# Designing a minibinder against a Gemmiger DUF3783 protein

The target is a DUF3783 domain-containing protein from Gemmiger.

Target sequence: MKAHIHQDPRALLLWGIFPETPGCDELLRRAAAFRLNPRFVGAADFDTTIGDLCAGKASVPVQNLPDPLPLADTRAMIVGGLRYDNGDLNAWLDAVKKTGLTFPVRAAVTPTSAAWTLGHLLEELSAEHAALGSSQAEQAQ

Starting binder sequence: SPIVERMLKRNLYAWDLLQEIKKSKSKKEREKKLQKIELVLNMQIRKMKDPKEKQEAEEGLEELARRIRAQ

Structure prediction before any mutation:
């Protein structure tokens, strides 16, 4: 079948957070209200595409892991299947704030990033996060 | 621009900055936030492979910046 019509799969990929983390139960309850299928992702998922992860497919074996891992100490959230033009994405982002959990790195799935591996997306987000941090430190001086 | 929109969705921190700019009354604050958006989007643009998409993204970001600075 075709289709990974990826605007269709409502998914929530969670990096750097675990089911036991305080606030995670509330996050998952809110995700269910948005019909988002949650998935905790980690290093074992690095070579699997975002699209396949969002579709619930089993991860492929990892060949090589970077050292250090991108965003090793940072929570990240990747959400798919929500539209911003009808307010769903903004409503979801507001709902996340109410859980008390912070996600310094947040992404929505796009047609381009759906084809990337988790590792590739996390490396890109890590570089952007680091650049923003350096810019803020310079402005504070 | 649809391509700029997709770039902002890839990094929702930048998306949030754009929403804050739309509500801001301060030119100084809008410029600071715009510079962060430009930092993120230029990093994304630099890695684009398709020259047409890259050009569209560059033009879209320039138009976005122009509109924000004209407020």
């Amino acid at each position: 079948m075709k289709a990974h019509i990826h605007q269709d799969p409502r998914a929530l990929l969670l990096w750097g957070i675990f089911p036991e983390t305080p606030g995670c139960d509330e996050l998952l309850r809110r995700a269910a209200a948005f019909r988002l299928n949650p998935r905790f992702v980690g290093a074992a998922d690095f070579d699997t595409t975002i699209g396949d992860l969002c579709a619930g497919k089993a991860s492929v074996p990892v060949q090589n892991l970077p050292d250090p891992l991108p965003l090793a100490d940072t929570r990240a959230m990747i959400v798919g299947g929500l539209r911003y033009d009808n307010g769903d994405l903004n409503a979801w982002l507001d709902a996340v704030k109410k859980t008390g959990l912070t996600f310094p790195v947040r992404a929505a799935v796009t047609p381009t990033s759906a084809a990337w591996t988790l590792g590739h997306l996390l490396e890109e987000l890590s570089a952007e996060h680091a650049a923003l941090g350096s810019s803020q430190a310079e402005q504070a001086q | 621009s649809p391509i700029v929109e997709r770039m902002l969705k890839r990094n929702l921190y930048a998306w949030d900055l754009l929403q804050e700019i739309k509500k801001s009354k301060s030119k100084k604050e809008r410029e600071k936030k715009l510079q962060k958006i430009e930092l993120v989007l230029n990093m994304q643009i630099r890695k684009m492979k398709d020259p047409k998409e890259k050009q569209e993204a560059e033009e879209g970001l320039e138009e976005l910046a122009r509109r924000i600075r004209a407020q």

All structures and binding effects described here are inferred by computation rather than measured.

Design 1. The Y13E variant's engagement with the target likely intensifies greatly. In the binder's second helix, Tyr13 only rests against target Leu132, whereas Glu13 keeps that contact and also packs against and hydrogen-bonds to target His129. The gain plausibly comes from giving this histidine a carboxylate partner. Y13E is carried forward, and this design becomes the reference, the best so far, on which new edits are made.

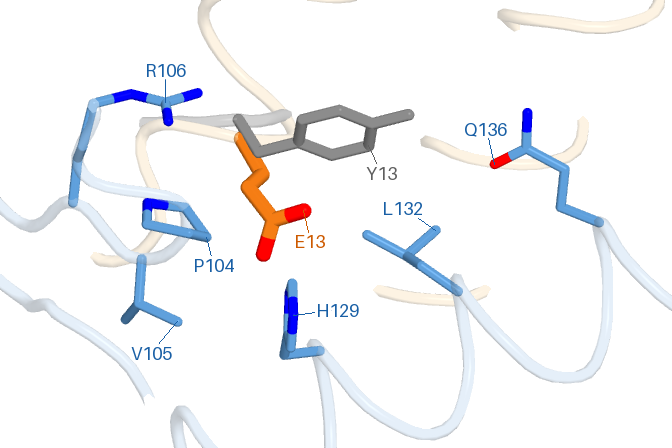
Y13E near target Arg106, His129 and Leu132, with the old side chain in gray, the new one in orange and target residues in blue. The close-ups each come from a single predicted structure, whose polar contacts are dashed; the discussion ignores those that don't recur across predictions.

Design 2. Against the reference, the N11P, E13Q and K47D variant loses heavily on predicted affinity. It has no reliable modelled position, so only the old contacts offer clues. Binder Asn11 and Glu13 hydrogen-bond to target Glu128 and His129, respectively, and binder Lys47 forms a salt bridge with target Glu124. Proline cannot donate a hydrogen bond and aspartate may repel Glu124, but the effects cannot be separated.

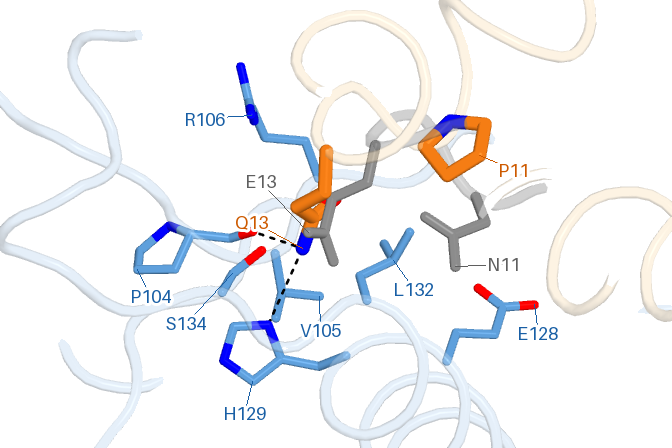
E13Q and N11P, with target Arg106, Glu128, His129 and Leu132.

Design 3. Predicted affinity for the K9I and L12D variant goes down sharply, and no dependable complex emerges. In the reference, binder Lys9 and Leu12 make backbone-to-backbone hydrogen bonds with Ala108 and Arg106 of a target strand. Leu12 also nestles against target Leu93, Ala107 and Ala108, a nonpolar setting that probably suits a charged aspartate poorly.

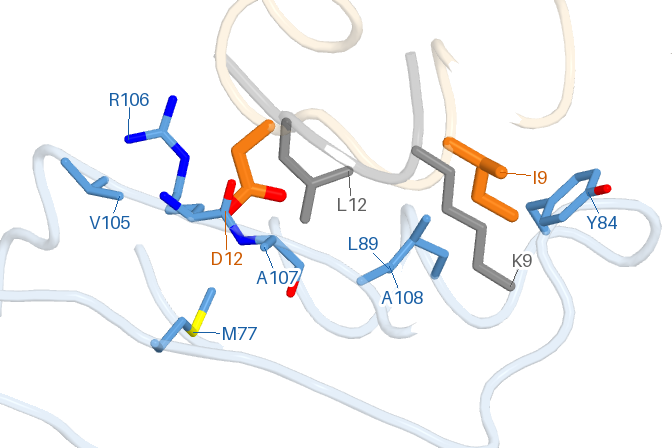
K9I and L12D overlaid on the reference pose, with target Tyr84, Leu89, Arg106 and Ala108.

Design 4. Where R10K, N11D and K36R are made, the binder's predicted affinity falls steeply. Lys10 retains the arginine's contact with target Trp116 but loses those with Ser113 and Glu128. In the binder's loop, Asp11 replaces a hydrogen bond to Glu128 with a nearby like charge. These changes appear to outweigh a new hydrogen bond from binder Arg36 to target Gln136.

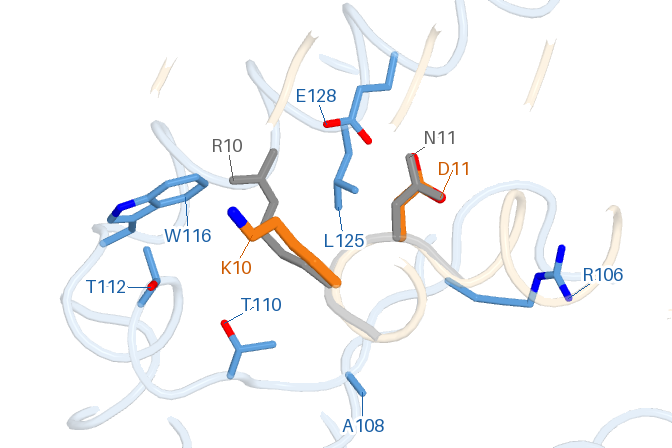
R10K and N11D beside target Trp116, Leu125 and Glu128.

Design 5. With L39I, Q44H and K47R, engagement with the target likely fades markedly. All three lie in the binder's third helix, where Leu39 meets target Ala131 and Leu132, Gln44 grazes target Glu128, and Lys47 pairs with target Glu124. The variant cannot be placed with confidence, and the old contacts do not explain why fairly mild edits cost so much.

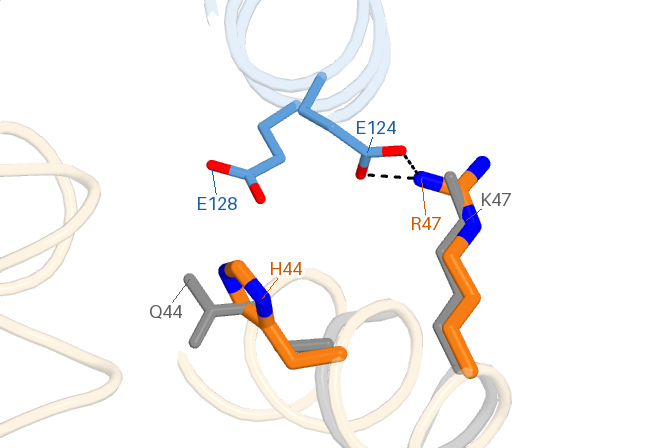
K47R and Q44H, with target Glu124 and Glu128.

Design 6. Against the reference, the R6M, R10T and L12D variant loses badly on computed affinity, and its placement is uncertain. Binder Arg6 has little contact to lose, but threonine is probably too short to reproduce Arg10's reach to target Trp116 and Glu128. L12D again brings charge to a nonpolar site, though the accompanying edits may share the blame.

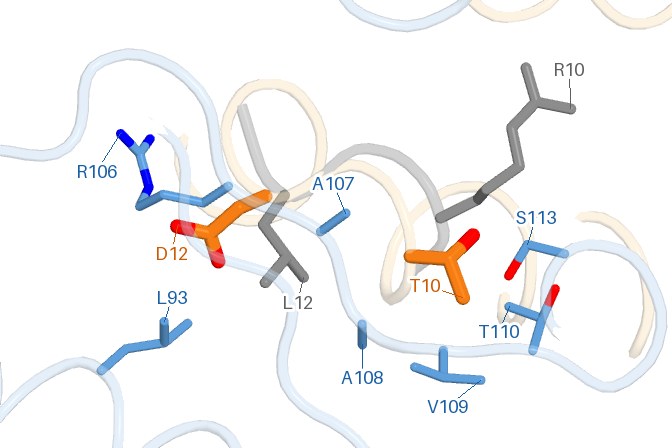
R10T and L12D overlaid on the reference pose, with target Leu93, Arg106, Ala108 and Ser113.

Design 7. Predicted affinity for the N11Q and E13H variant goes down substantially. Gln11, one methylene longer than asparagine, loses both the hydrogen bond to target Glu128 and the packing against Leu125. Binder His13 gives up target His129 for hydrogen bonds to Gln136 and the Pro104 backbone, while binder Trp15 loses its bond to target Asn90. The new bonds seem to be poor substitutes.

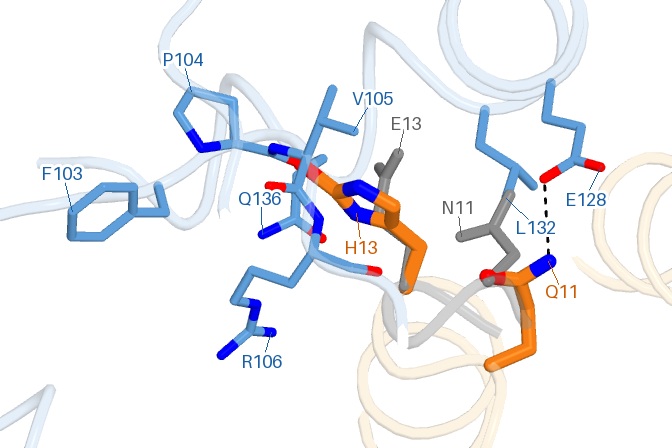
E13H and N11Q among target Pro104, Glu128, Leu132 and Gln136.

Design 8. Where R10F is made, modelled affinity drops a long way. This first-helix position keeps its contacts with target Ser113 and Trp116 and adds Leu121 and Leu125, but its salt bridge to Glu128 becomes simple packing. The site may prefer a flexible, polar side chain to a ring pressed against a carboxylate, even when the ring touches more residues.

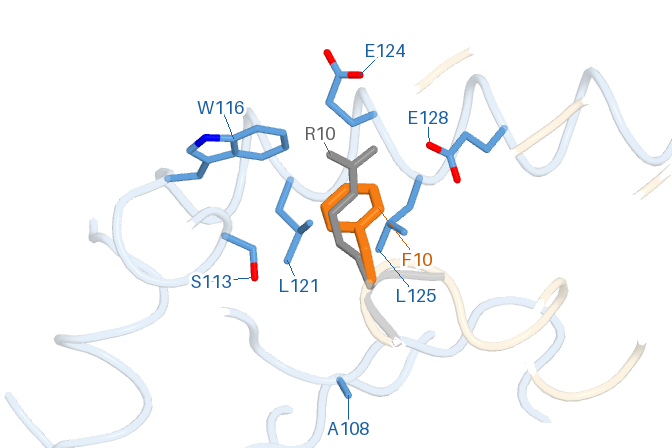
R10F among target Ser113, Trp116, Leu121, Leu125 and Glu128.

Design 9. The E5R, R10M and N11E variant's engagement likely fades severely, leaving no trustworthy bound arrangement. In the reference, binder Glu5 lies against target Tyr84, while binder Arg10 and Asn11 both engage target Glu128. Removing a positive charge and adding a negative one near that glutamate is plausibly unfavorable.

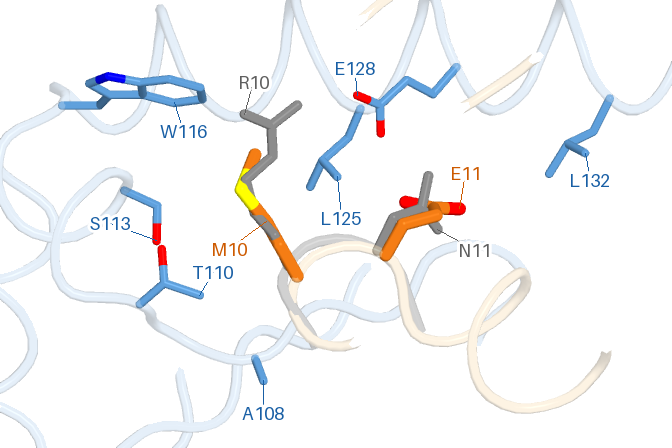
R10M and N11E, with target Trp116, Leu125 and Glu128.

Design 10. Against the reference, the V40I variant roughly ties on predicted affinity. From the binder's third helix, valine and isoleucine both lean on target Glu128 and Leu132. The extra carbon seems to fit without finding a new partner, and the reference stands.

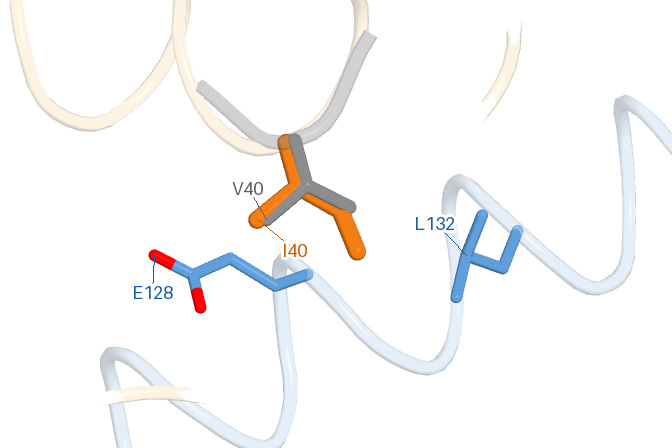
V40I beside target Glu128 and Leu132.

Design 11. Predicted affinity for the R30I variant stays about the same. Neither side chain at this third-helix position makes lasting contact with the target, which probably explains the tie. A hydrogen bond appears between binder Gln44 and target Glu128 without evident benefit, and the edit is not kept.

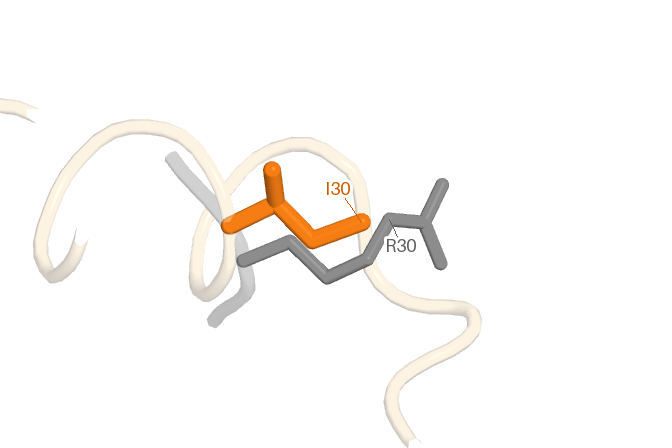
R30I, with no target residue near enough to draw.

Design 12. Where R10E, L39Y and Q44Y are made, expected affinity plunges, and the binder finds no well-defined position. Glutamate at position 10 could repel target Glu128, the arginine's former partner. The two bulky tyrosines might also crowd the target helix that carries Glu128, Ala131 and Leu132.

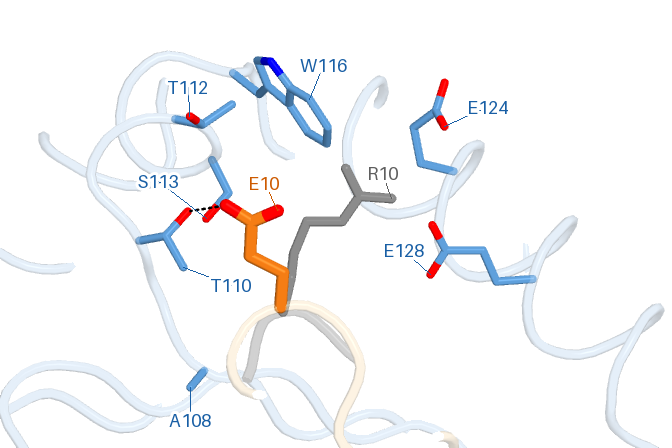
R10E near target Ser113, Trp116, Glu124 and Glu128.

Design 13. With L12E and K36E, engagement likely fades drastically, and the bound structure is uncertain. Both edits put carboxylates where the reference touches leucines: binder Leu12 lies against target Leu93, and binder Lys36 against target Leu132. The cost of shielding charge from water is a reasonable explanation, consistent with the L12D designs.

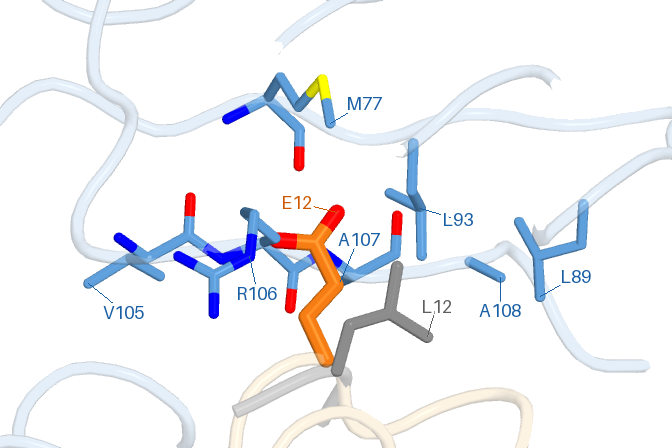
L12E overlaid on the reference pose, with target Leu89, Leu93, Ala107 and Ala108.

Design 14. Against the reference, the K9A and Q44R variant loses by a wide margin on predicted affinity. Binder Ala9 keeps the backbone bond to target Ala108 and the contact with Tyr84, but sheds lysine's packing against Ala108 and Thr110. Binder Arg44 gains a salt bridge to target Glu128 as binder Arg10 loses its own, suggesting that the arginines compete.

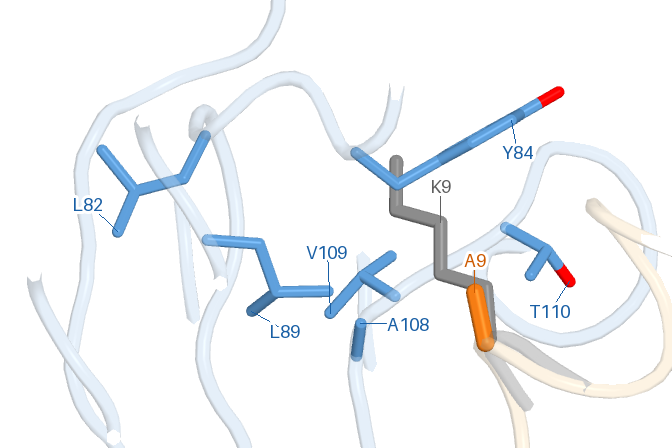
K9A near target Tyr84, Ala108 and Thr110.

Design 15. Predicted affinity for the E5M and V40I variant goes up. The partners are unchanged: binder Met5 lies against target Tyr84, and binder Ile40 against target Glu128 and Leu132. Because V40I alone is about neutral, E5M is the likelier contributor, perhaps because methionine suits an aromatic ring better than glutamate does. Both edits enter the new reference.

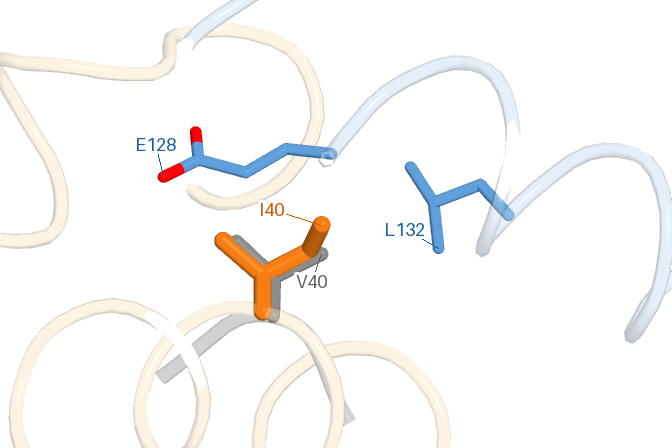
V40I, with target Glu128 and Leu132.

Design 16. Where K36Q, M43H and K47H are made, predicted affinity is essentially preserved. Binder Gln36 gains hydrogen bonds to target Gln136 and Gln139, and binder His43 gains one to target Glu128. Binder His47 trades the salt bridge with target Glu124 for a hydrogen bond, while binder Leu39 and Ile40 lose some packing. Gains and losses appear to cancel, and the reference is unchanged.

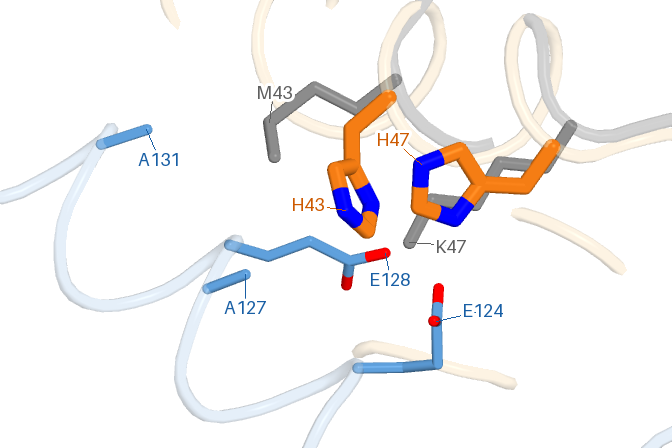
M43H and K47H along target Glu124, Ala127, Glu128 and Ala131.

Design 17. The E13K and Q44R variant's engagement likely fades a great deal. Binder Lys13 still touches target Leu132 but loses His129, undoing the contact gained in design 1. Binder Arg44 again forms a salt bridge with target Glu128. Either edit could be responsible, since Q44R also accompanies the loss in design 14.

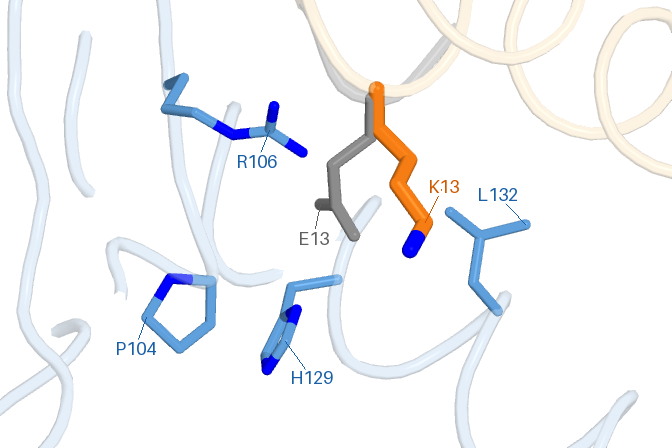
E13K near target Pro104, Arg106, His129 and Leu132.

Design 18. Against the reference, the K36L and I40R variant falls far behind on computed affinity, with no convincing binding geometry. Binder Lys36 normally meets target Leu132 and Gln136, and binder Ile40 sits against target Glu128 and Leu132. Arginine may be too long for a space that accepts valine or isoleucine, though its effect is not isolated.

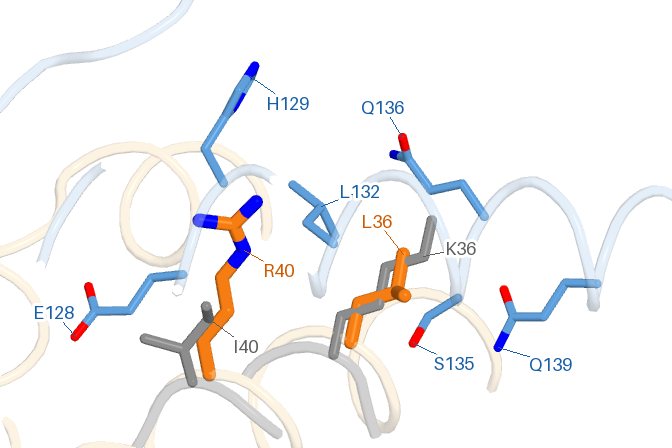
K36L and I40R, with target Glu128, Leu132, Gln136 and Gln139.

Design 19. Predicted affinity for the R6D, K9L and K32E variant goes up. Whereas binder Arg6 only brushes the target, Asp6 hydrogen-bonds to target Thr110 and Thr112, including the latter's backbone. Binder Leu9 keeps the contact with target Tyr84 and the backbone bond to Ala108, and binder Glu32 makes no lasting contact. The aspartate's bonds are a plausible cause, but no edit is tested alone. Binder Arg10 now touches Thr112 and loses its salt bridge to target Glu128, which gains a hydrogen bond from binder Gln44, so that bridge appears dispensable here. All three edits are kept.

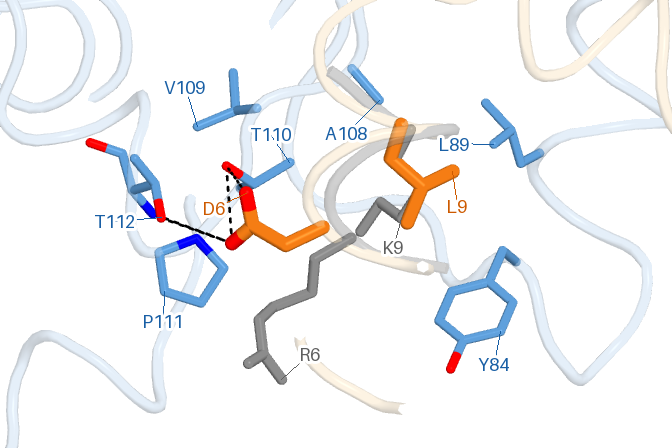
K9L and R6D beside target Tyr84, Ala108, Thr110 and Thr112.

Design 19 is the best overall. It carries E5M, R6D, K9L, Y13E, K32E and V40I, has a confidently modelled interface, and is predicted to bind far better than the starting binder.

Final binder sequence: SPIVMDMLLRNLEAWDLLQEIKKSKSKKEREEKLQKIELILNMQIRKMKDPKEKQEAEEGLEELARRIRAQ

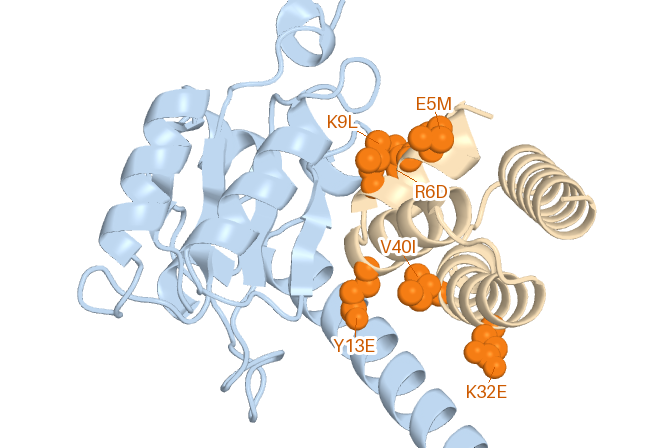
The final complex, with the target pale blue, the binder pale orange and side chains that differ from the start as orange spheres.

The predictions favor a binder whose positions 9 and 12 pair through their backbones with the target strand at Ala108 and Arg106, with leucine at 12 facing the nonpolar patch around target Leu93. The clearest side-chain preferences are glutamate at 13, for target His129, and arginine at 10, beside target Ser113 and Trp116. Combined edits also support methionine at 5 and leucine at 9 against target Tyr84, aspartate at 6 for target Thr110 and Thr112, and asparagine at 11 for target Glu128. Binder Trp15 and Asp16 bond to target Asn90 and Arg106, respectively, but remain untested.

Along the binder's third helix, the predictions favor moderately sized side chains at 39, 40 and 43, and tolerate hydrogen-bonding replacements made together at 36, 43 and 47. They disfavor phenylalanine at 10 and, on the evidence of combined edits, acidic residues at 10, 11 or 12 and arginine at 40 or 44.